A methionine on a helix of the target, an HTH HARE-type domain-containing protein, lies against two aromatic rings of the nanobody considered here. The structures are computed rather than measured, and each effect on binding is likewise a judgment of a predicted interface.

Target: MVKSPEPSIEPGIHSSKVTERINATALELLKKHANGLRWSELVSMIMDSDPAFHPKTVNGCVWKLVEKYPDRVYKPSKGIFRLLEYK

Starting nanobody: QGQLVESGGGLVQPGGSLRLSCADAGSSFGLLFMGWYRQAPGKERELVARISSSGVIGYADFVKGRFTISRDNAKSTLYLQMNSLKPEDTAMYYCAKYYWLDDGSIKGYWGQGTRVTVSA

A model of the two together, with the target as the first chain:
Amino acid sequence: MVKSPEPSIEPGIHSSKVTERINATALELLKKHANGLRWSELVSMIMDSDPAFHPKTVNGCVWKLVEKYPDRVYKPSKGIFRLLEYK
Amino acid sequence: QGQLVESGGGLVQPGGSLRLSCADAGSSFGLLFMGWYRQAPGKERELVARISSSGVIGYADFVKGRFTISRDNAKSTLYLQMNSLKPEDTAMYYCAKYYWLDDGSIKGYWGQGTRVTVSA
Repeated sequence: MVKSPEPSIEPGIHSSKVTERINATALELLKKHANGLRWSELVSMIMDSDPAFHPKTVNGCVWKLVEKYPDRVYKPSKGIFRLLEYK
Repeated sequence: QGQLVESGGGLVQPGGSLRLSCADAGSSFGLLFMGWYRQAPGKERELVARISSSGVIGYADFVKGRFTISRDNAKSTLYLQMNSLKPEDTAMYYCAKYYWLDDGSIKGYWGQGTRVTVSA
């Protein structure tokens, strides 16, 4: 098991604004990858887009991506995300 | 997995330099992010610098160009060159690594830390 207190990326960042930025980045990445992206690829690319994003925050956003955007995002197979428009 | 082992901490005067090292015997397929964090007594642990699996580097604002993160993949070692040290840089410095699995889990590991003290 991994941790005791998690590192904080930035004190004072509002989680809802960070979450919105992460989700927007995820959708843009899926738009650019018509065949979809694996979970680990998507998280890695989101992390690359903004060095201040926290790994666990990004992973949590990806975890909820289909729940949050059921009209836009689906999982064609376990661990892969894809936009419905490419289905 | 491996243990992360930090070294290179010590006592320095303001304006001094230290080079921290973090040895990692392990490598993992995929998306390994590494970083340096610090924690002063009574404060929350905070990011100092990180480098992604693709080499994208990020620094905390307080670094202001004084520190440089680098990685030597052949030696499985992460470095933090710290220059122009200030008393507020006094803290325990930790190396950390993270990677993601396609089942939605995240793995994170910490070293035991190396102490940096900047005082007159």

Numbering is sequential along each chain, with no antibody scheme. The methionine is Met47, and the rings are the binder's Phe33 in CDR1 and Trp100 in CDR3. CDR2 faces target Asp48 and Pro51, while CDR3 reaches from Arg38 to Asn59. Each mutant is made from, and compared with, the parent sequence, meaning the best design so far.

The first mutant modeled is Trp100Phe, and it appears to enhance binding greatly. The smaller ring keeps the indole's contacts with target Ser40, Val43, Met47, Pro55 and Asn59, while binder Ile106 moves from Pro55 to Asn59. Phenylalanine may fit this patch more comfortably, though the contacts hardly explain so large a gain. Phe100 is carried forward.

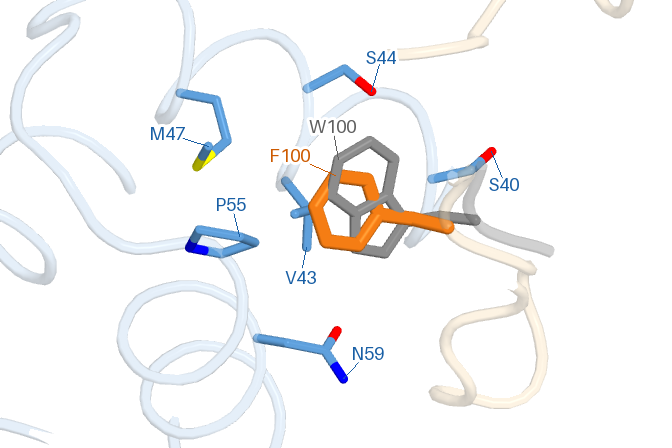
Trp100Phe, with the old side chain gray, the new one orange, and target Ser40, Val43, Met47 and their neighbors blue. Dashes in these pictures mark polar contacts in a single prediction; the text counts only contacts that most of the models share.

For Lys97Asp in CDR3, the predicted verdict is a badly impaired binder. Neither side chain holds a contact with the target, yet the pose shifts and binder Leu31 leaves target Ser40. Reversing the charge at the base of the loop may alter how CDR3 is held.

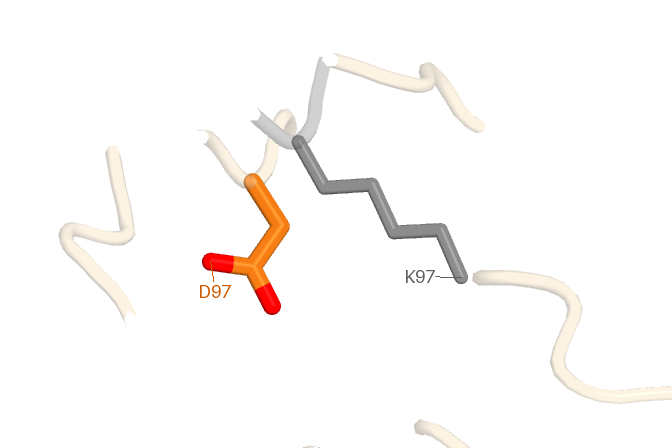
Lys97Asp, with no target residue close enough to draw.

With Arg50Asn in CDR2 and Gly108Ile in CDR3, the computed result is a large loss of binding. Arginine rests on target Met47 and hydrogen-bonds to the backbone of Pro51 and Phe53; the shorter asparagine keeps only the Pro51 bond. Position 108 loses its faint contact with the target's N-terminus, and the binder resettles. Lost reach at 50 is plausible, but either mutation could be responsible.

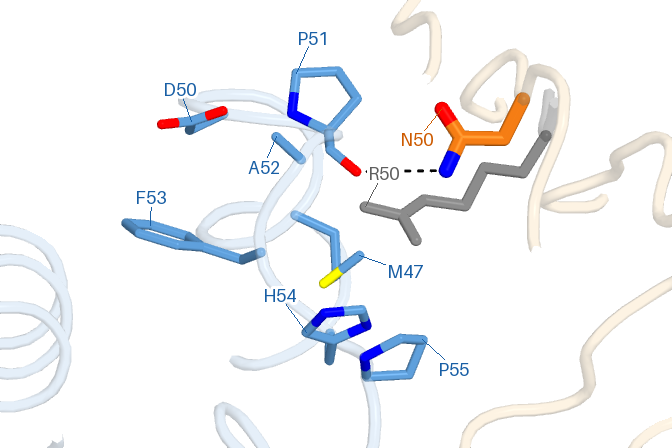
Arg50Asn near target Met47, Pro51 and Phe53.

Together, Ser52His in CDR2 and Tyr98Val in CDR3 sharply decrease predicted affinity. In the parent sequence, the serine hydrogen-bonds to target Asp48 and the tyrosine lies against Pro55. The mutant cannot be placed reliably, so crowding by histidine and the loss of a ring against proline remain conjectures.

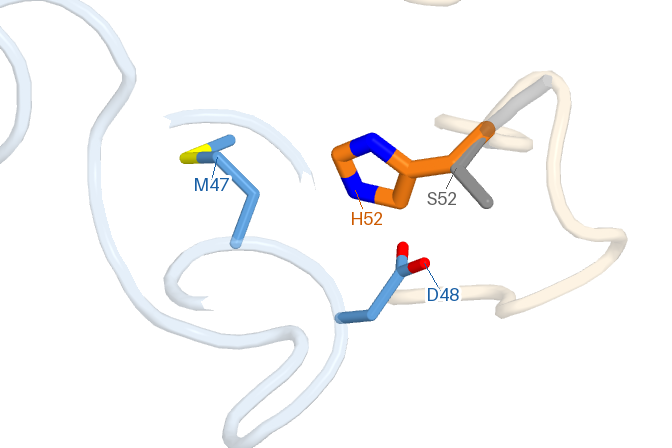
Ser52His laid onto the parent sequence's pose, beside target Met47 and Asp48.

The mutant with Ser52Pro and Asp103Glu is expected to engage the target far less strongly than the parent sequence. Again, no dependable pose emerges. Proline removes the hydroxyl that bonds to target Asp48 and constrains the CDR2 backbone. That seems more disruptive than lengthening a CDR3 acid that only grazes target Trp63, although the effects are not separated.

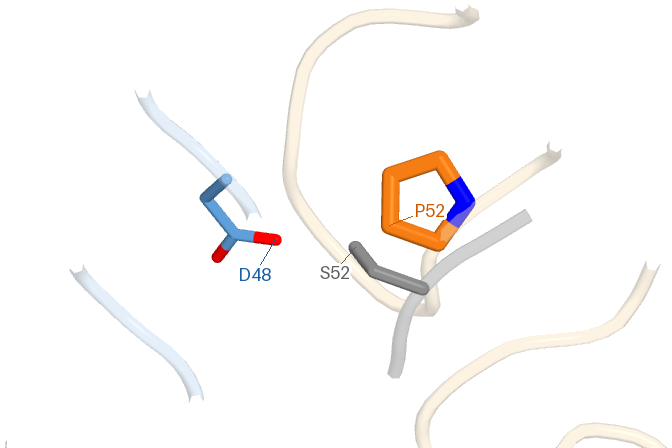
Ser52Pro beside target Asp48.

For Leu31Pro in CDR1, predicted binding moves in neither direction. Leucine's contact with target Ser40 gives way to a glancing approach to Ser44, which suggests that the contact is dispensable. The parent sequence keeps leucine.

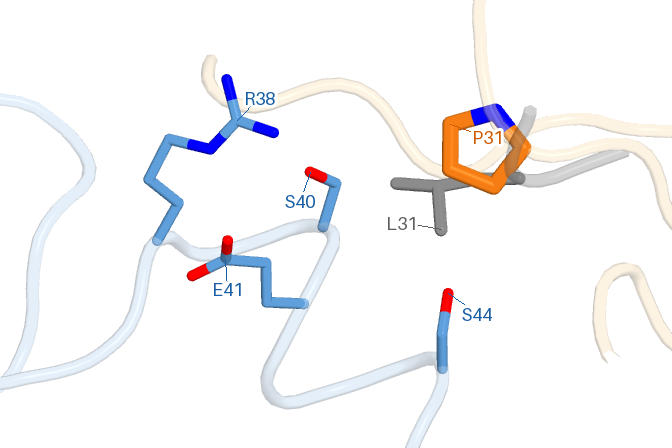
Leu31Pro with target Arg38, Ser40, Glu41 and Ser44.

Modeled together, Arg50Asp and Tyr98Trp appear to impair binding severely. There is no trustworthy pose to inspect. Aspartate cannot donate arginine's hydrogen bonds to the target backbone, and it brings negative charge toward target Asp48 and Asp50. Tryptophan might also be too bulky for tyrosine's place on Pro55.

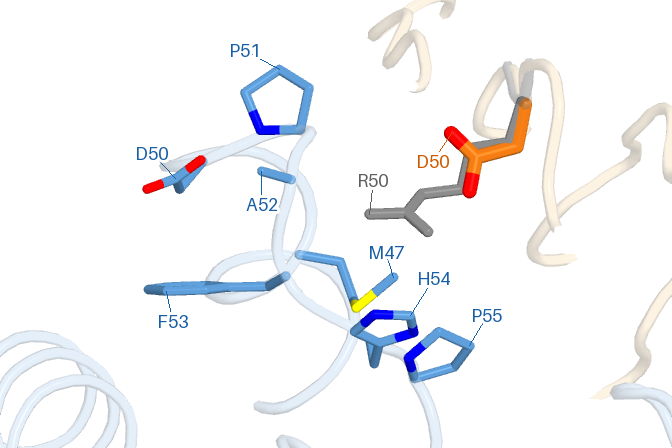
Arg50Asp laid onto the parent sequence's pose, near target Met47, Asp50, Pro51 and Phe53.

The computed verdict on Ile57Trp in CDR2 is a weaker binder. Both residues merely brush target Pro51, but the pose shifts. The large ring may disturb the binder locally; the contacts themselves offer no explanation.

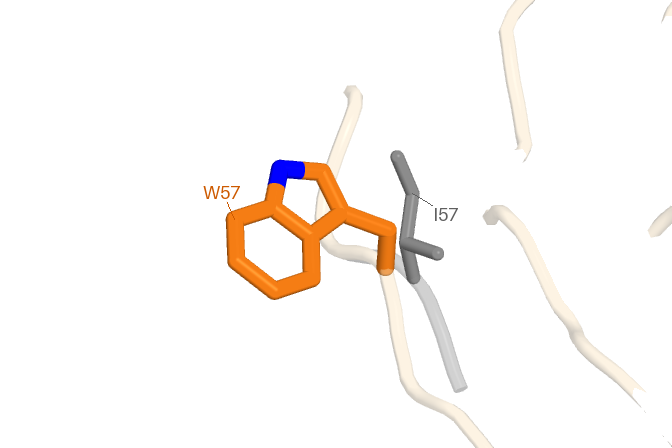
Ile57Trp, with no target residue within drawing range.

For Ile57Pro, the predicted result is a loss relative to the parent sequence. The marginal contact with target Pro51 is unchanged. Since two very different replacements both do worse, the β-branched isoleucine may help shape the strand that presents its CDR2 neighbors.

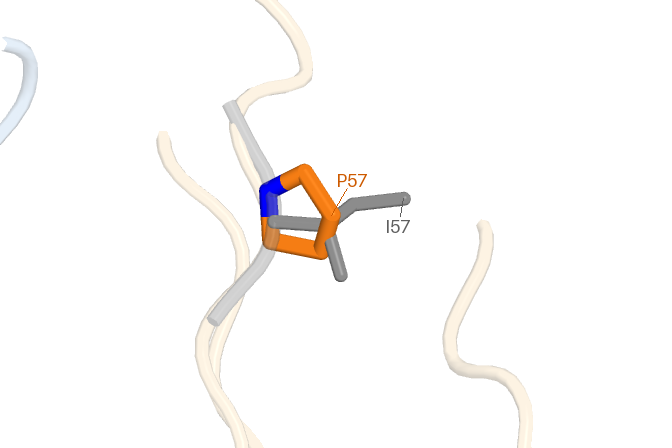
Ile57Pro, with no target residue near enough to show.

Combining Gly58Met in CDR2 with Tyr98Met greatly decreases computed affinity. Met58 reaches target Pro51 and Ala52, where glycine only skims Pro51, and Met98 keeps Pro55 while adding Ile9. However, the binder moves, and its Phe33 gives up target Ser44 and Met47 for Pro55. The new contacts apparently fail to compensate for that rearrangement or for the missing tyrosine ring.

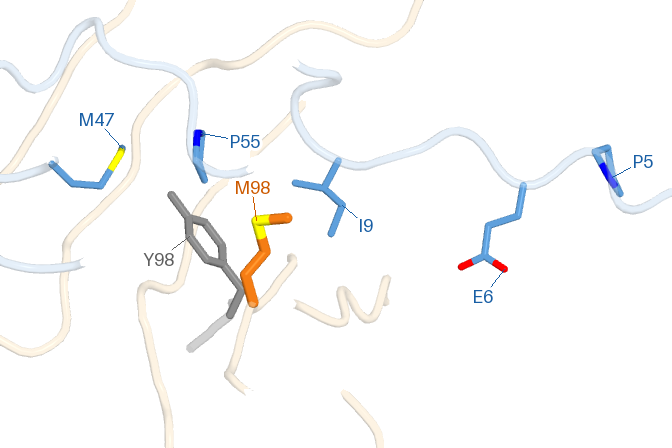
Tyr98Met near target Ile9, Met47 and Pro55.

The mutant carrying Gly58Leu and Gly104Val is predicted to engage the target more strongly than the parent sequence. Leu58 spreads across target Asp48, Asp50 and Pro51. In CDR3, Val104 keeps glycine's backbone hydrogen bond to Asn59, bonds to Trp63 as well, and leans on that indole. The pose adjusts, bringing binder Leu32 onto target Val43 and Ser44. Both side chains plausibly fill space that glycine leaves empty, and they are carried forward together.

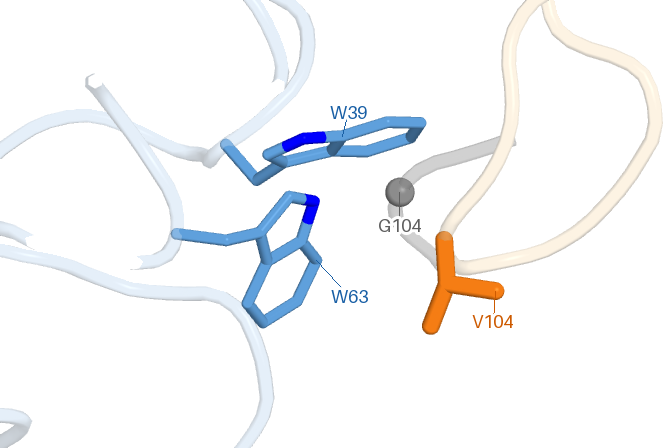
Gly104Val beside target Trp39 and Trp63.

With Asp103Asn, predicted binding stays about level. The aspartate only skirts target Trp39, Trp63 and Lys78, and asparagine remains loosely near the tryptophans. The charge seems to contribute little here, and the parent sequence stands.

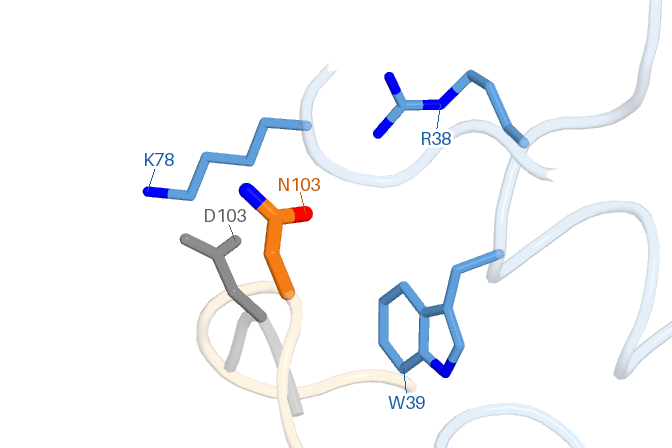
Asp103Asn with target Arg38, Trp39 and Lys78.

When Phe29Glu in CDR1 is modeled with Val104Gly, binding appears greatly impaired. Position 29 has no lasting target contact before or after. Glycine at 104 retains the backbone bond to target Asn59 but loses both the bond and the packing with Trp63, and the pose shifts. That loss is the visible suspect, although this pair cannot exclude an indirect effect of the glutamate.

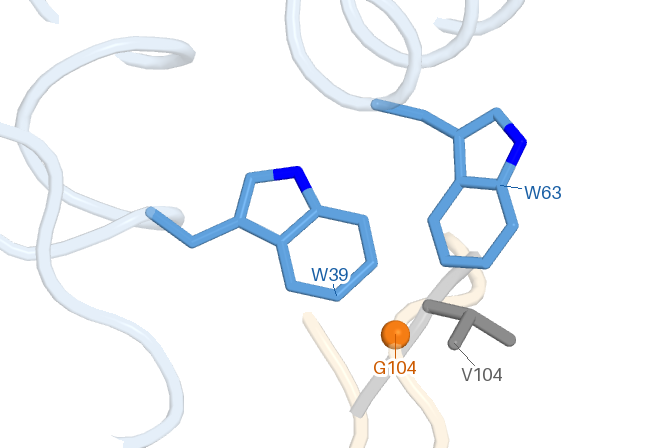
Val104Gly beside target Trp39 and Trp63.

For Tyr98Leu with Tyr109Arg, both in CDR3, the predicted verdict is a much poorer binder. Leu98 keeps target Pro55 and adds Ile9, while neither residue at 109 holds on to the target. In the shifted pose, binder Arg50 gains a salt bridge to target Glu10 and Ser54 bonds to Asp48, but Phe33 and Arg50 lose contacts with Met47, and framework Leu47 leaves Pro51. As with methionine at 98, losing the ring may let the binder slip.

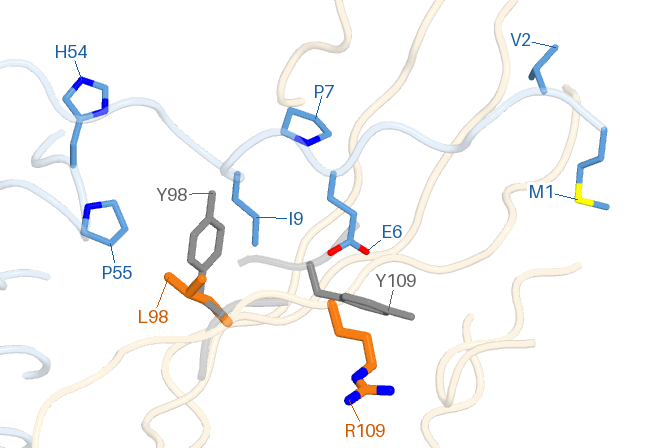
Tyr98Leu and Tyr109Arg near target Met1, Glu6, Ile9, His54 and Pro55.

Binding computed for Phe33Leu with Phe100Asn shows a large loss. In the parent sequence, Phe33 covers target Met47 and Pro55, and Phe100 sits against Trp39, Ser40 and Val43. The mutant's placement is too uncertain to read. Removing both rings, one for a polar amide, probably strips away much of the hydrophobic center of the interface.

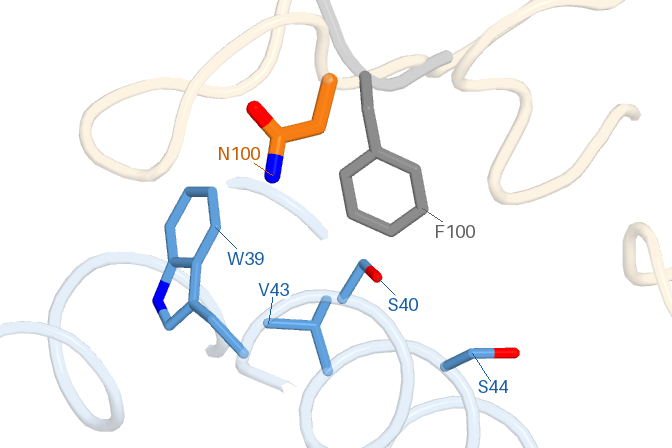
Phe100Asn with target Trp39, Ser40, Val43 and Ser44.

Together, Asp103Glu and Val104Ile leave predicted affinity essentially unaltered. Glu103 turns loose contacts into a salt bridge with target Lys78 and a backbone hydrogen bond to Trp39. Ile104 still lies on Trp63 and bonds to Asn59, but loses the hydrogen bond to Trp63. These changes may cancel, or each may be small. Neither mutation is kept.

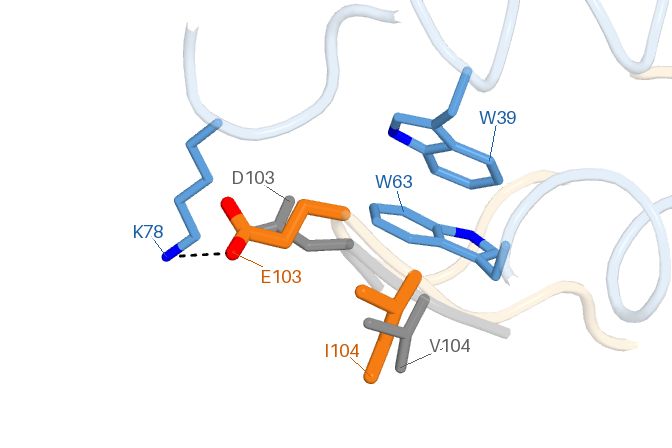
Val104Ile and Asp103Glu with target Trp39, Trp63 and Lys78.

The Leu58Asn mutant is expected to engage the target about as strongly as the parent sequence. Asparagine stays against target Pro51 and trades leucine's packing with Asp48 and Asp50 for a hydrogen bond to the Asp48 backbone. This position apparently need not be hydrophobic, though leucine is retained.

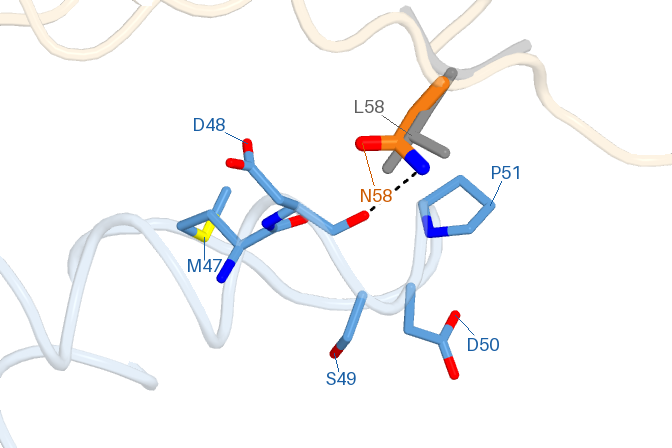
Leu58Asn near target Asp48, Asp50 and Pro51.

For Leu58Ile with Asp103Gly, computed binding shows no clear movement. Isoleucine keeps target Asp48 and Pro51 but not Asp50, Gly103 makes a backbone hydrogen bond to Trp39, and binder Arg50 loses its bond to Pro51. Both positions seem tolerant, and the parent sequence is unchanged.

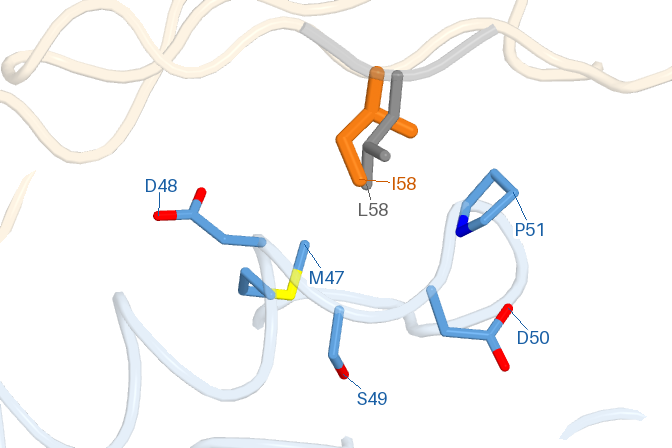
Leu58Ile near target Asp48, Asp50 and Pro51.

Modeled as a pair, Phe29Glu and Ser54Arg appear to enhance binding. In CDR2, serine hardly reaches target Asp48, whereas arginine forms a salt bridge with it and lies along Met45. Position 29 still makes no stable target contact, so arginine is the likelier source of the gain, though it is not tested alone. Glu29 being acceptable here also points to Val104Gly as the cause of the earlier loss. Glu29 and Arg54 are both kept.

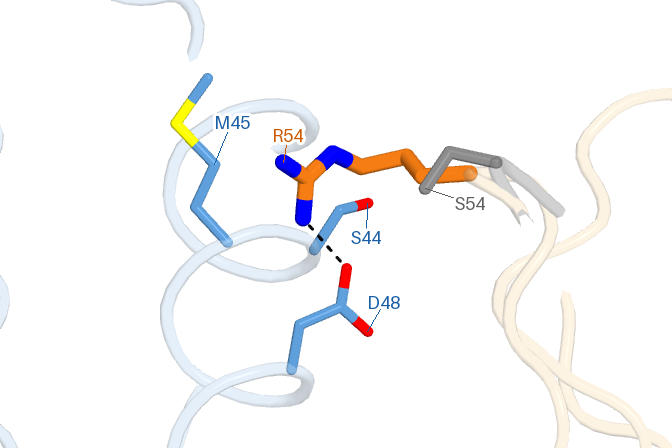
Ser54Arg with target Ser44, Met45 and Asp48.

The best design of the series carries Phe29Glu, Ser54Arg, Gly58Leu, Trp100Phe and Gly104Val. Its interface is modeled with confidence, and it is predicted to bind far better than the starting nanobody.

Final nanobody: QGQLVESGGGLVQPGGSLRLSCADAGSSEGLLFMGWYRQAPGKERELVARISSRGVILYADFVKGRFTISRDNAKSTLYLQMNSLKPEDTAMYYCAKYYFLDDVSIKGYWGQGTRVTVSA

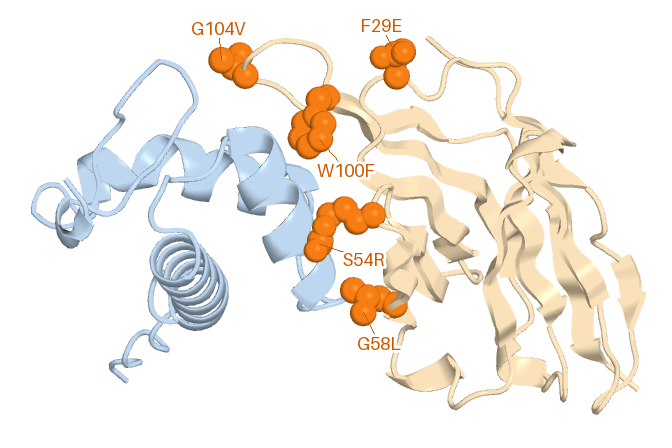
The final complex, with the target pale blue, the binder pale orange and the side chains that differ from the start as orange spheres.

The predictions favor an aromatic center: binder Phe33 on target Met47 and Pro55, Tyr98 on Pro55, and phenylalanine rather than tryptophan at 100, against Trp39, Ser40 and Val43. Binder Leu32 and Ile106 extend that nonpolar surface. On one flank, the preference is for a branched hydrophobic residue at 104, with its side chain on target Trp63 and its backbone bonded to Asn59. On the other, it is for hydrogen-bond donors and positive charge in CDR2: Arg50 to the target backbone, and Ser52 and Arg54 to Asp48.

Binder position 58 accepts leucine, isoleucine or asparagine against target Pro51, and 103 is similarly forgiving. The models disfavor aspartate at 97 and tryptophan or proline at 57, even though these positions scarcely meet the target. On the evidence of paired mutations only, they also argue against returning 104 to glycine, replacing Arg50 or Ser52, and giving up the rings at 33, 98 and 100.